Student: What surface does this nanobody cover on its target, UPF0102 protein HMPREF9709_00868 from Tissierellia?

Target: MSNETKVTGRLGEEIASKFLKKHGYTILERNFTTNFAEADIIALYDDTIVIVEVKTRKNFEYTSASQSVNNIKQVKLKNLGLYYIDKWRLYDYNLRFDIIECYWQIKKINHIINAF

Starting nanobody: QVQLVESGGGLVQAGGSLRLSCAASGRTLGIYKMGWFRQAPGKEREFVAAISRFKGSTYYADSVKGRFTISRDNAKNTVYLQMNSLKPEDTAVYYCAAGLDSDGDLRDPNSYDYWGQGTQVTVSS

The predicted pose of the binder on its target:
């Protein structure tokens, strides 16, 4: 059996990035890291800064997107979003948190807007 | 939503210097790439200089490299073009532009979403 059906987290992020670009998003950051959190993708849509968590799954039978980002990680990502806004003085932009699920076995992408 | 206003143009003798400013309103521009373009009468608009988002890498047309410097002050929402050793061939209307695309399109005017009205620079011999 070849490894062509195996999808790494990095490949999931590349797929999510292409999906976002196709749907009108501008990619601002990939793997943006602070002392307290890492955001997989930071994107812009209209006047909104979007922090995107990417989840790579074999198939959809195992997950719901909201269950895959626990409350502790949600708080960390919210703090990272505020840090990013302050770092670049983006006070006139909105902040949003999304999840993108990449199901590599069935080649499906599920984009959950305002996930938390 | 973004408005760009250039200033600092004028008449200057060859060998002189000018500093152009591009002030933005309506939105914080730190996430935008910024560019300067110019258009002389009867000619097509040409790329002069660009700076990528944030503290950004800078890019210059060959004709101005070493003489012009682009910079940005994100706290003042302003981009500058310092023009030194000016030549008569630098005479043109200078335009400021802003765009969201990534670094690869900095020289392409079609990759910019917002444009100022322009400021005239005239270099006498």
């Amino acid at each position: 059996m070849s490894n062509e059906t195996k999808v790494t987290g990095r490949l999931g992020e590349e797929i999510a990035s292409k999906f976002l670009k196709k749907h009108g998003y501008t990619i601002l950051e990939r793997n943006f890291t602070t002392n307290f959190a890492e955001a997989d993708i930071i994107a812009l849509y209209d006047d909104t800064i979007v922090i995107v968590e990417v989840k790579t799954r074999k198939n959809f039978e195992y997950t719901s997107a909201s269950q895959s980002v626990n409350n502790i990680k949600q708080v960390k990502l919210k703090n990272l979003g505020l840090y990013y806004i302050d770092k670049w003085r983006l006070y006139d932009y909105n902040l949003r948190f999304d999840i993108i699920e990449c199901y590599w076995q069935i080649k499906k992408i599920n984009h959950i807007i305002n996930a938390f | 939503q973004v408005q760009l206003v250039e200033s600092g143009g004028g008449l200057v003798q060859a060998g002189g210097s000018l500093r152009l400013s591009c002030a933005a309103s309506g939105r914080t521009l730190g996430i935008y790439k910024m560019g300067w373009f110019r258009q002389a009468p009867g000619k097509e608009r040409e790329f002069v200089a660009a700076i990528s988002r944030f503290k950004g890498s800078t890019y210059y047309a060959d004709s101005v490299k070493g003489r012009f410097t682009i910079s940005r002050d994100n706290a003042k929402n302003t981009v500058y073009l310092q023009m030194n050793s000016l030549k008569p061939e630098d005479t043109a209307v200078y335009y400021c532009a802003a765009g969201l695309d990534s670094d690869g399109d900095l020289r392409d005017p079609n990759s910019y979403d917002y444009w100022g009205q322009g400021t005239q620079v005239t270099v006498s011999s």

Tutor: The site spans strands carrying Ile27, Leu28, Glu29 and Leu44, helices carrying Lys21, Tyr84 and Trp88, and loops with Asp46, Asp47, Arg89, Leu90, Asp92 and Tyr93. Nanobody numbering simply runs along the chain. All structures and outcomes here are computed, with no experimental test behind them.

Student: The first step makes T28L and Y32K in CDR1. What happens?

Tutor: The pair is predicted to be harmful. It removes a hydroxyl and swaps an aromatic ring for a positive charge, but neither this variant nor the start docks reliably, so contacts offer no explanation. The start remains the working design.

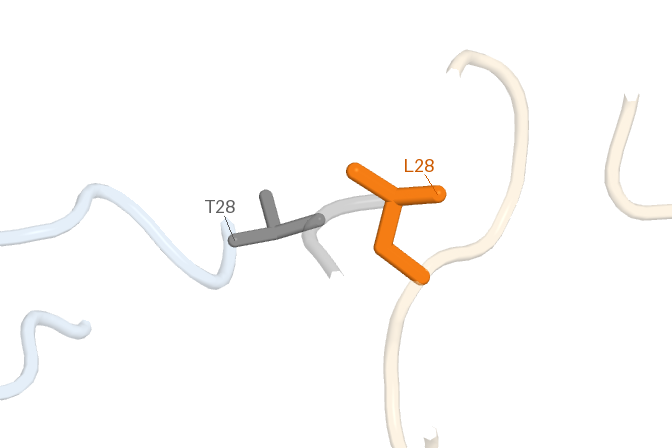
T28L, with the old binder overlaid on the new pose and no target residue near enough to draw; close-ups show old side chains gray, new ones orange and target residues blue. Dashes in these pictures mark polar contacts in a single prediction; the text follows the consensus of the predictions, so the two can differ.

Student: What about Y32F with R53Y in CDR2?

Tutor: The modelled interaction gets weaker. Position 32 loses its hydroxyl and position 53 trades charge for a ring. Placement remains uncertain, and both edits are dropped.

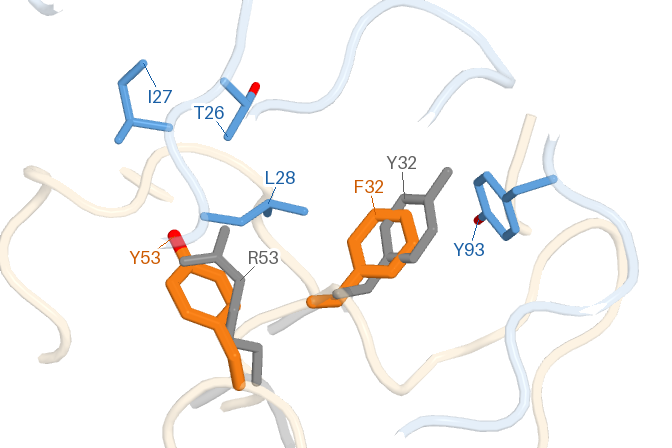
R53Y and Y32F with target Thr26, Ile27, Leu28 and Tyr93.

Student: And R27L with L100F in CDR3?

Tutor: These are expected to hurt. One removes a CDR1 charge and the other enlarges a hydrophobic side chain, but we cannot tell which is responsible.

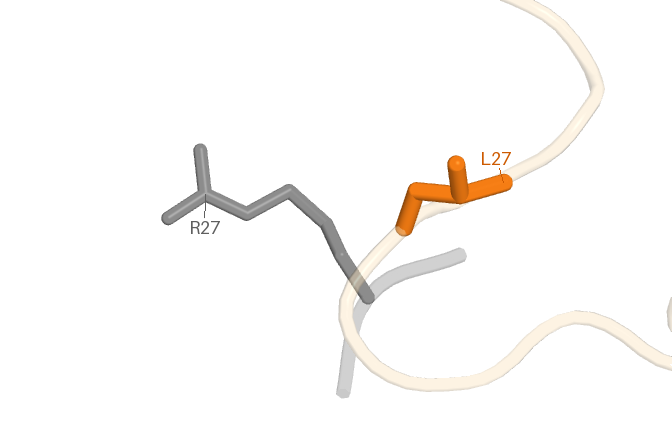
R27L, with the old binder overlaid on the new pose and no target residue within drawing range.

Student: How does I31Y fare alone?

Tutor: It is predicted to be harmful. A bulky ring may suit this CDR1 position less well than isoleucine, though no dependable pose shows why.

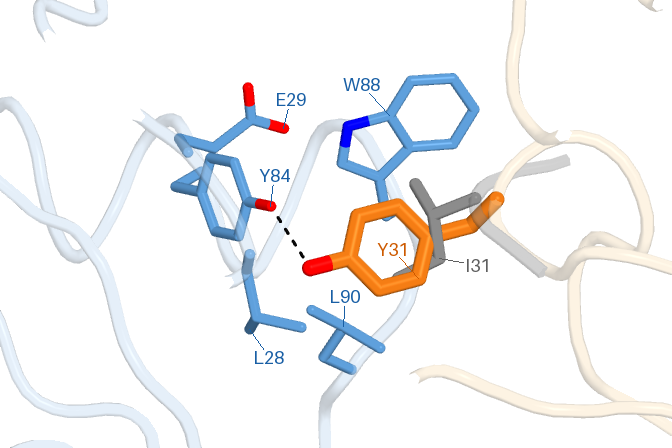
I31Y, with the old binder overlaid on the new pose, beside target Leu28, Glu29, Tyr84, Trp88 and Leu90.

Student: What does R27S do?

Tutor: It weakens the modelled interaction. Serine lacks arginine's reach and charge, either of which could matter, but the contacts are still unclear.

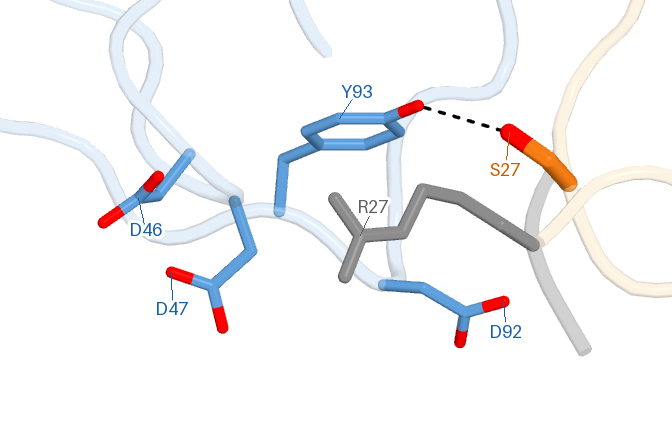
R27S with target Asp46, Asp47, Asp92 and Tyr93.

Student: Suppose we combine Y32L with F54Y in CDR2?

Tutor: Together they are expected to hurt. Position 32 loses its ring while position 54 gains a hydroxyl. With no trustworthy pose, their effects cannot be separated.

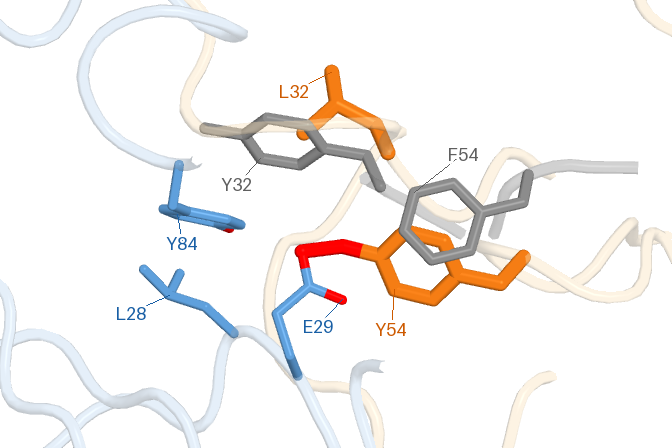
F54Y and Y32L, with the old binder overlaid on the new pose, beside target Leu28, Glu29 and Tyr84.

Student: What about K55L, also in CDR2?

Tutor: It is predicted to be harmless, with no real gain. Replacing this charge with a hydrophobic side chain leaves docking unresolved, so Lys55 stays.

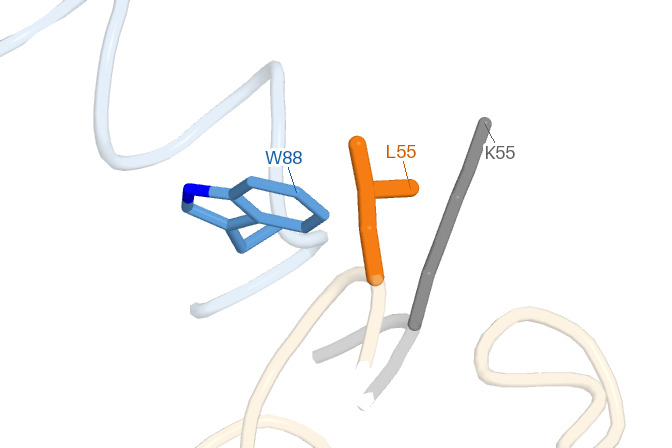
K55L beside target Trp88.

Student: And R27K with I31A?

Tutor: The modelled interaction weakens. Lysine keeps the charge but loses arginine's broad hydrogen-bonding tip, while alanine removes most of a hydrophobic side chain. Either could be the cause.

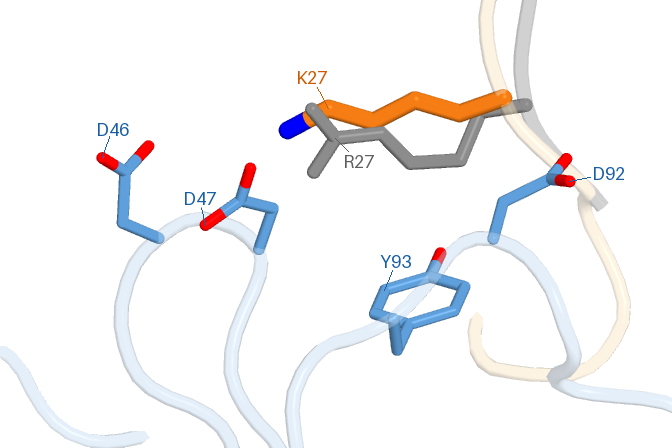
R27K with target Asp46, Asp47, Asp92 and Tyr93.

Student: How about G26S in CDR1 with F54W?

Tutor: The modelled interaction is about unchanged. Adding a small side chain and enlarging a ring still gives no settled pose, so the start remains the working design.

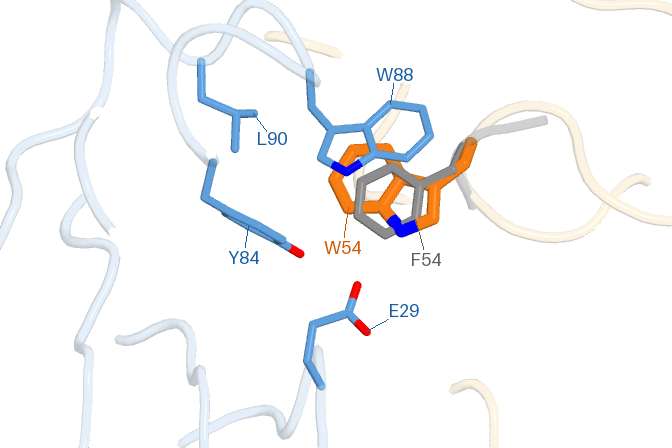
F54W with target Glu29, Tyr84, Trp88 and Leu90.

Student: What does G30S do in CDR1?

Tutor: It is expected to help, and the nanobody now has a credible pose. Ser30 hydrogen-bonds to the backbone of target Trp88. Serine adds a hydroxyl with little bulk and is less flexible than glycine, so it may both anchor and steady the loop. G30S enters the working design.

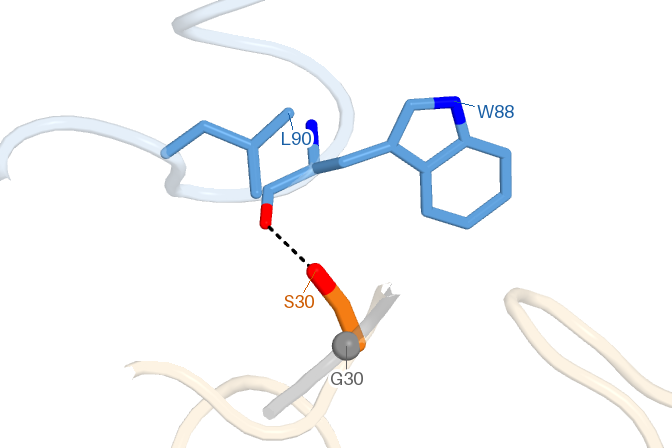
G30S with target Trp88 and Leu90.

Student: From there, what about R27A with F54T?

Tutor: The modelled interaction gets much weaker. In the working design, Arg27 rests against target Asp47 and Tyr93, and Phe54 against target Trp88. Shortening both probably strips away that packing, and the pose becomes unreliable. We cannot apportion the loss between them.

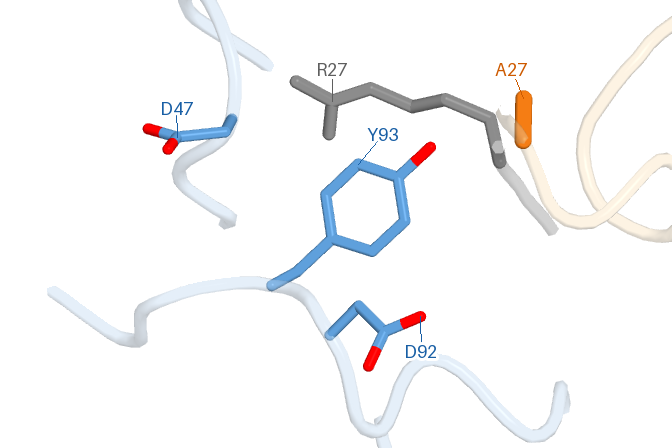
R27A with target Asp47, Asp92 and Tyr93.

Student: And R27Y alone?

Tutor: It is predicted to be very harmful. The defined pose disappears, including Arg27's contacts with target Asp47 and Tyr93. Tyrosine is large but rigid and uncharged. Since serine also fares worse here, this acidic patch seems to favor a long, positive side chain.

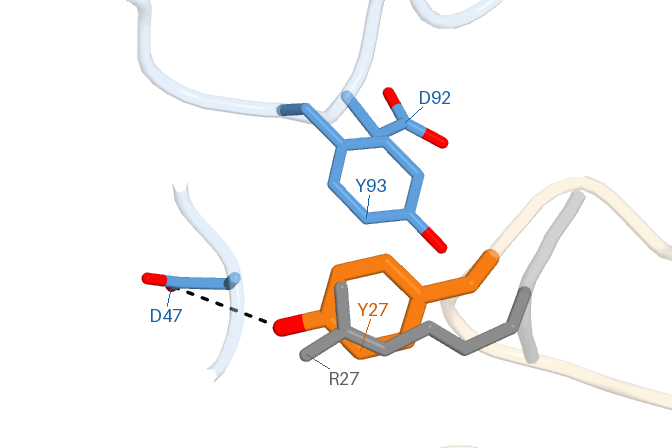
R27Y with target Asp47, Asp92 and Tyr93.

Student: What happens with S30Y?

Tutor: This is expected to hurt badly. Ser30's hydrogen bond to the target's Trp88 backbone gives way to uncertain docking. Tyrosine also has a hydroxyl, but carries it on a bulky ring, probably too far out to make the same bond.

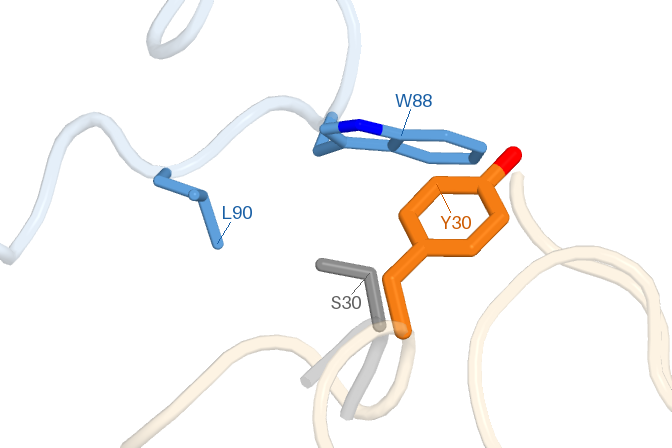
S30Y with target Trp88 and Leu90.

Student: What about F54Y by itself?

Tutor: The modelled interaction gets much stronger. Phe54 only lies against target Trp88. Tyr54 keeps that contact, adds packing with target Glu29 and Tyr84, and hydrogen-bonds to both and to the target's Leu28 backbone. Binder Thr28 also settles against target Leu90. The hydroxyl apparently satisfies polar groups beside an aromatic patch. The earlier loss with F54Y may therefore reflect its partner Y32L or the absence of Ser30. The working design takes F54Y.

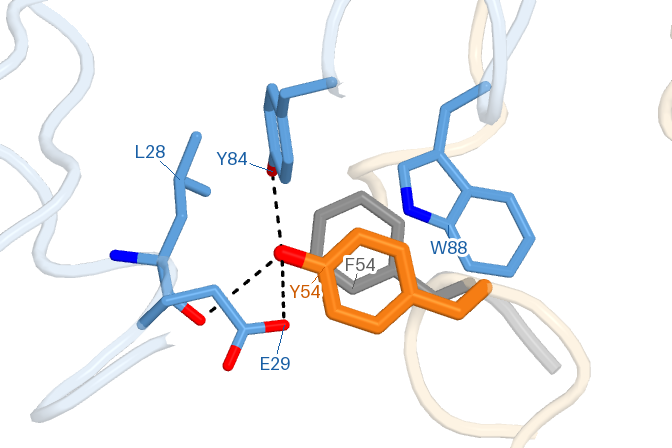
F54Y with target Leu28, Glu29, Tyr84 and Trp88.

Student: And S30F on that background?

Tutor: It is predicted to be very harmful. Ser30 both packs against target Trp88 and bonds to its backbone, whereas with phenylalanine no convincing pose remains. The ring cannot make that bond and may crowd the site. Alongside glycine and tyrosine, this suggests the position needs a small hydrogen-bonding side chain.

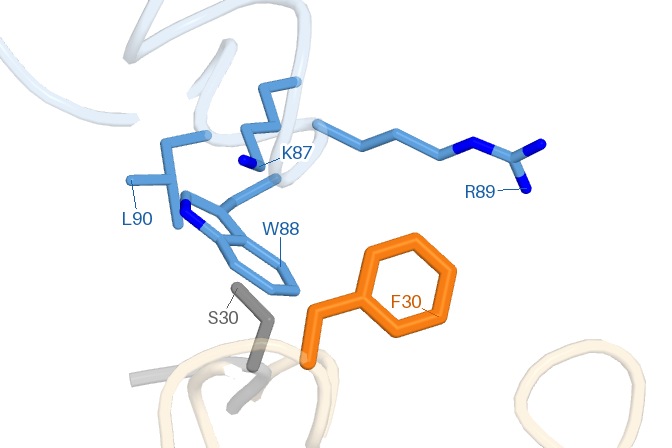
S30F with target Lys87, Trp88, Arg89 and Leu90.

Student: What about S52T in CDR2 with S102D in CDR3?

Tutor: The pair strengthens the modelled interaction. Position 52 has no consistent target contact either way, and position 102 only grazes target Ile27 before and after. Elsewhere, binder Arg27 gains a salt bridge to target Asp46, while Tyr54 loses its bond to the target's Leu28 backbone. The benefit may be indirect, and neither edit can claim it alone. Both join the working design.

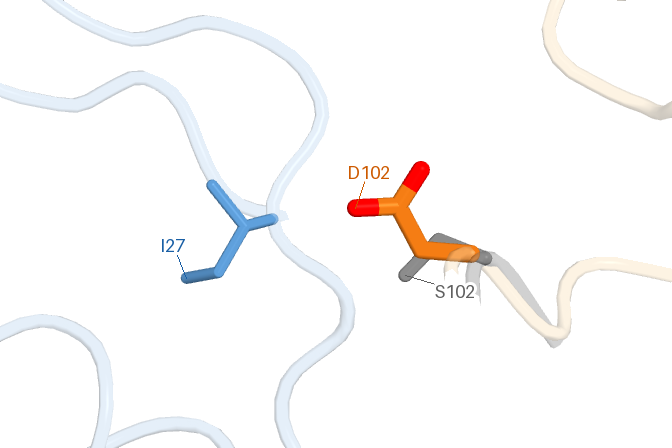
S102D beside target Ile27.

Student: What does M34V do in CDR1?

Tutor: It is expected to hurt. Neither methionine nor valine keeps contact with the target. However, binder Arg27 exchanges its salt bridge to target Asp46 for a hydrogen bond to the target's Asp92 backbone, and Tyr54 regains its bond to the target's Leu28 backbone. The shorter, branched side chain may shift the loop's support, at the cost of that charge pairing. Met34 stays.

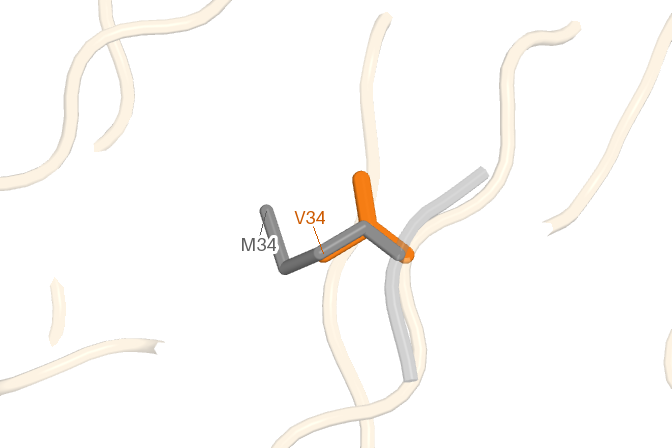
M34V, with no target residue close enough to draw.

Student: Which design comes out best overall?

Tutor: The one carrying G30S, S52T, F54Y and S102D. Its modelled interaction is much stronger than the start's, and its interface is predicted with confidence.

Its sequence: QVQLVESGGGLVQAGGSLRLSCAASGRTLSIYKMGWFRQAPGKEREFVAAITRYKGSTYYADSVKGRFTISRDNAKNTVYLQMNSLKPEDTAVYYCAAGLDDDGDLRDPNSYDYWGQGTQVTVSS

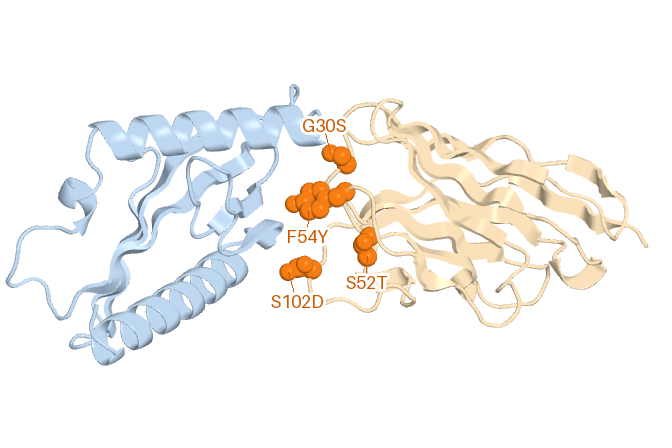
The final complex, with the target pale blue, the binder pale orange and side chains that differ from the start as orange spheres.

Student: So what does this target want from a binder?

Tutor: The predictions favor a small hydroxyl side chain at binder position 30, bonding to the target's Trp88 backbone, and tyrosine at 54, packing on target Trp88 and hydrogen-bonding to Glu29 and Tyr84. They also favor arginine at 27, pairing with target Asp46 and lying against Tyr93.

Several unchanged residues complete the modelled interface. Binder Thr28 hydrogen-bonds to the target loop at Arg89, Asp92 and Tyr93, while Ile31 supplies aliphatic packing against target Leu28, Leu44, Leu90 and Tyr93. Binder Lys55, Ala75 and Leu100 touch target Trp88, Arg89 and Leu44 respectively, and binder Asp103 forms a salt bridge with target Lys21.

The predictions argue against aromatic rings at binder positions 30 and 31, replacing Arg27, and shortening Met34 to valine. Every variant lacking Tyr32 also fares worse, though always with a second edit, so that warning is less certain.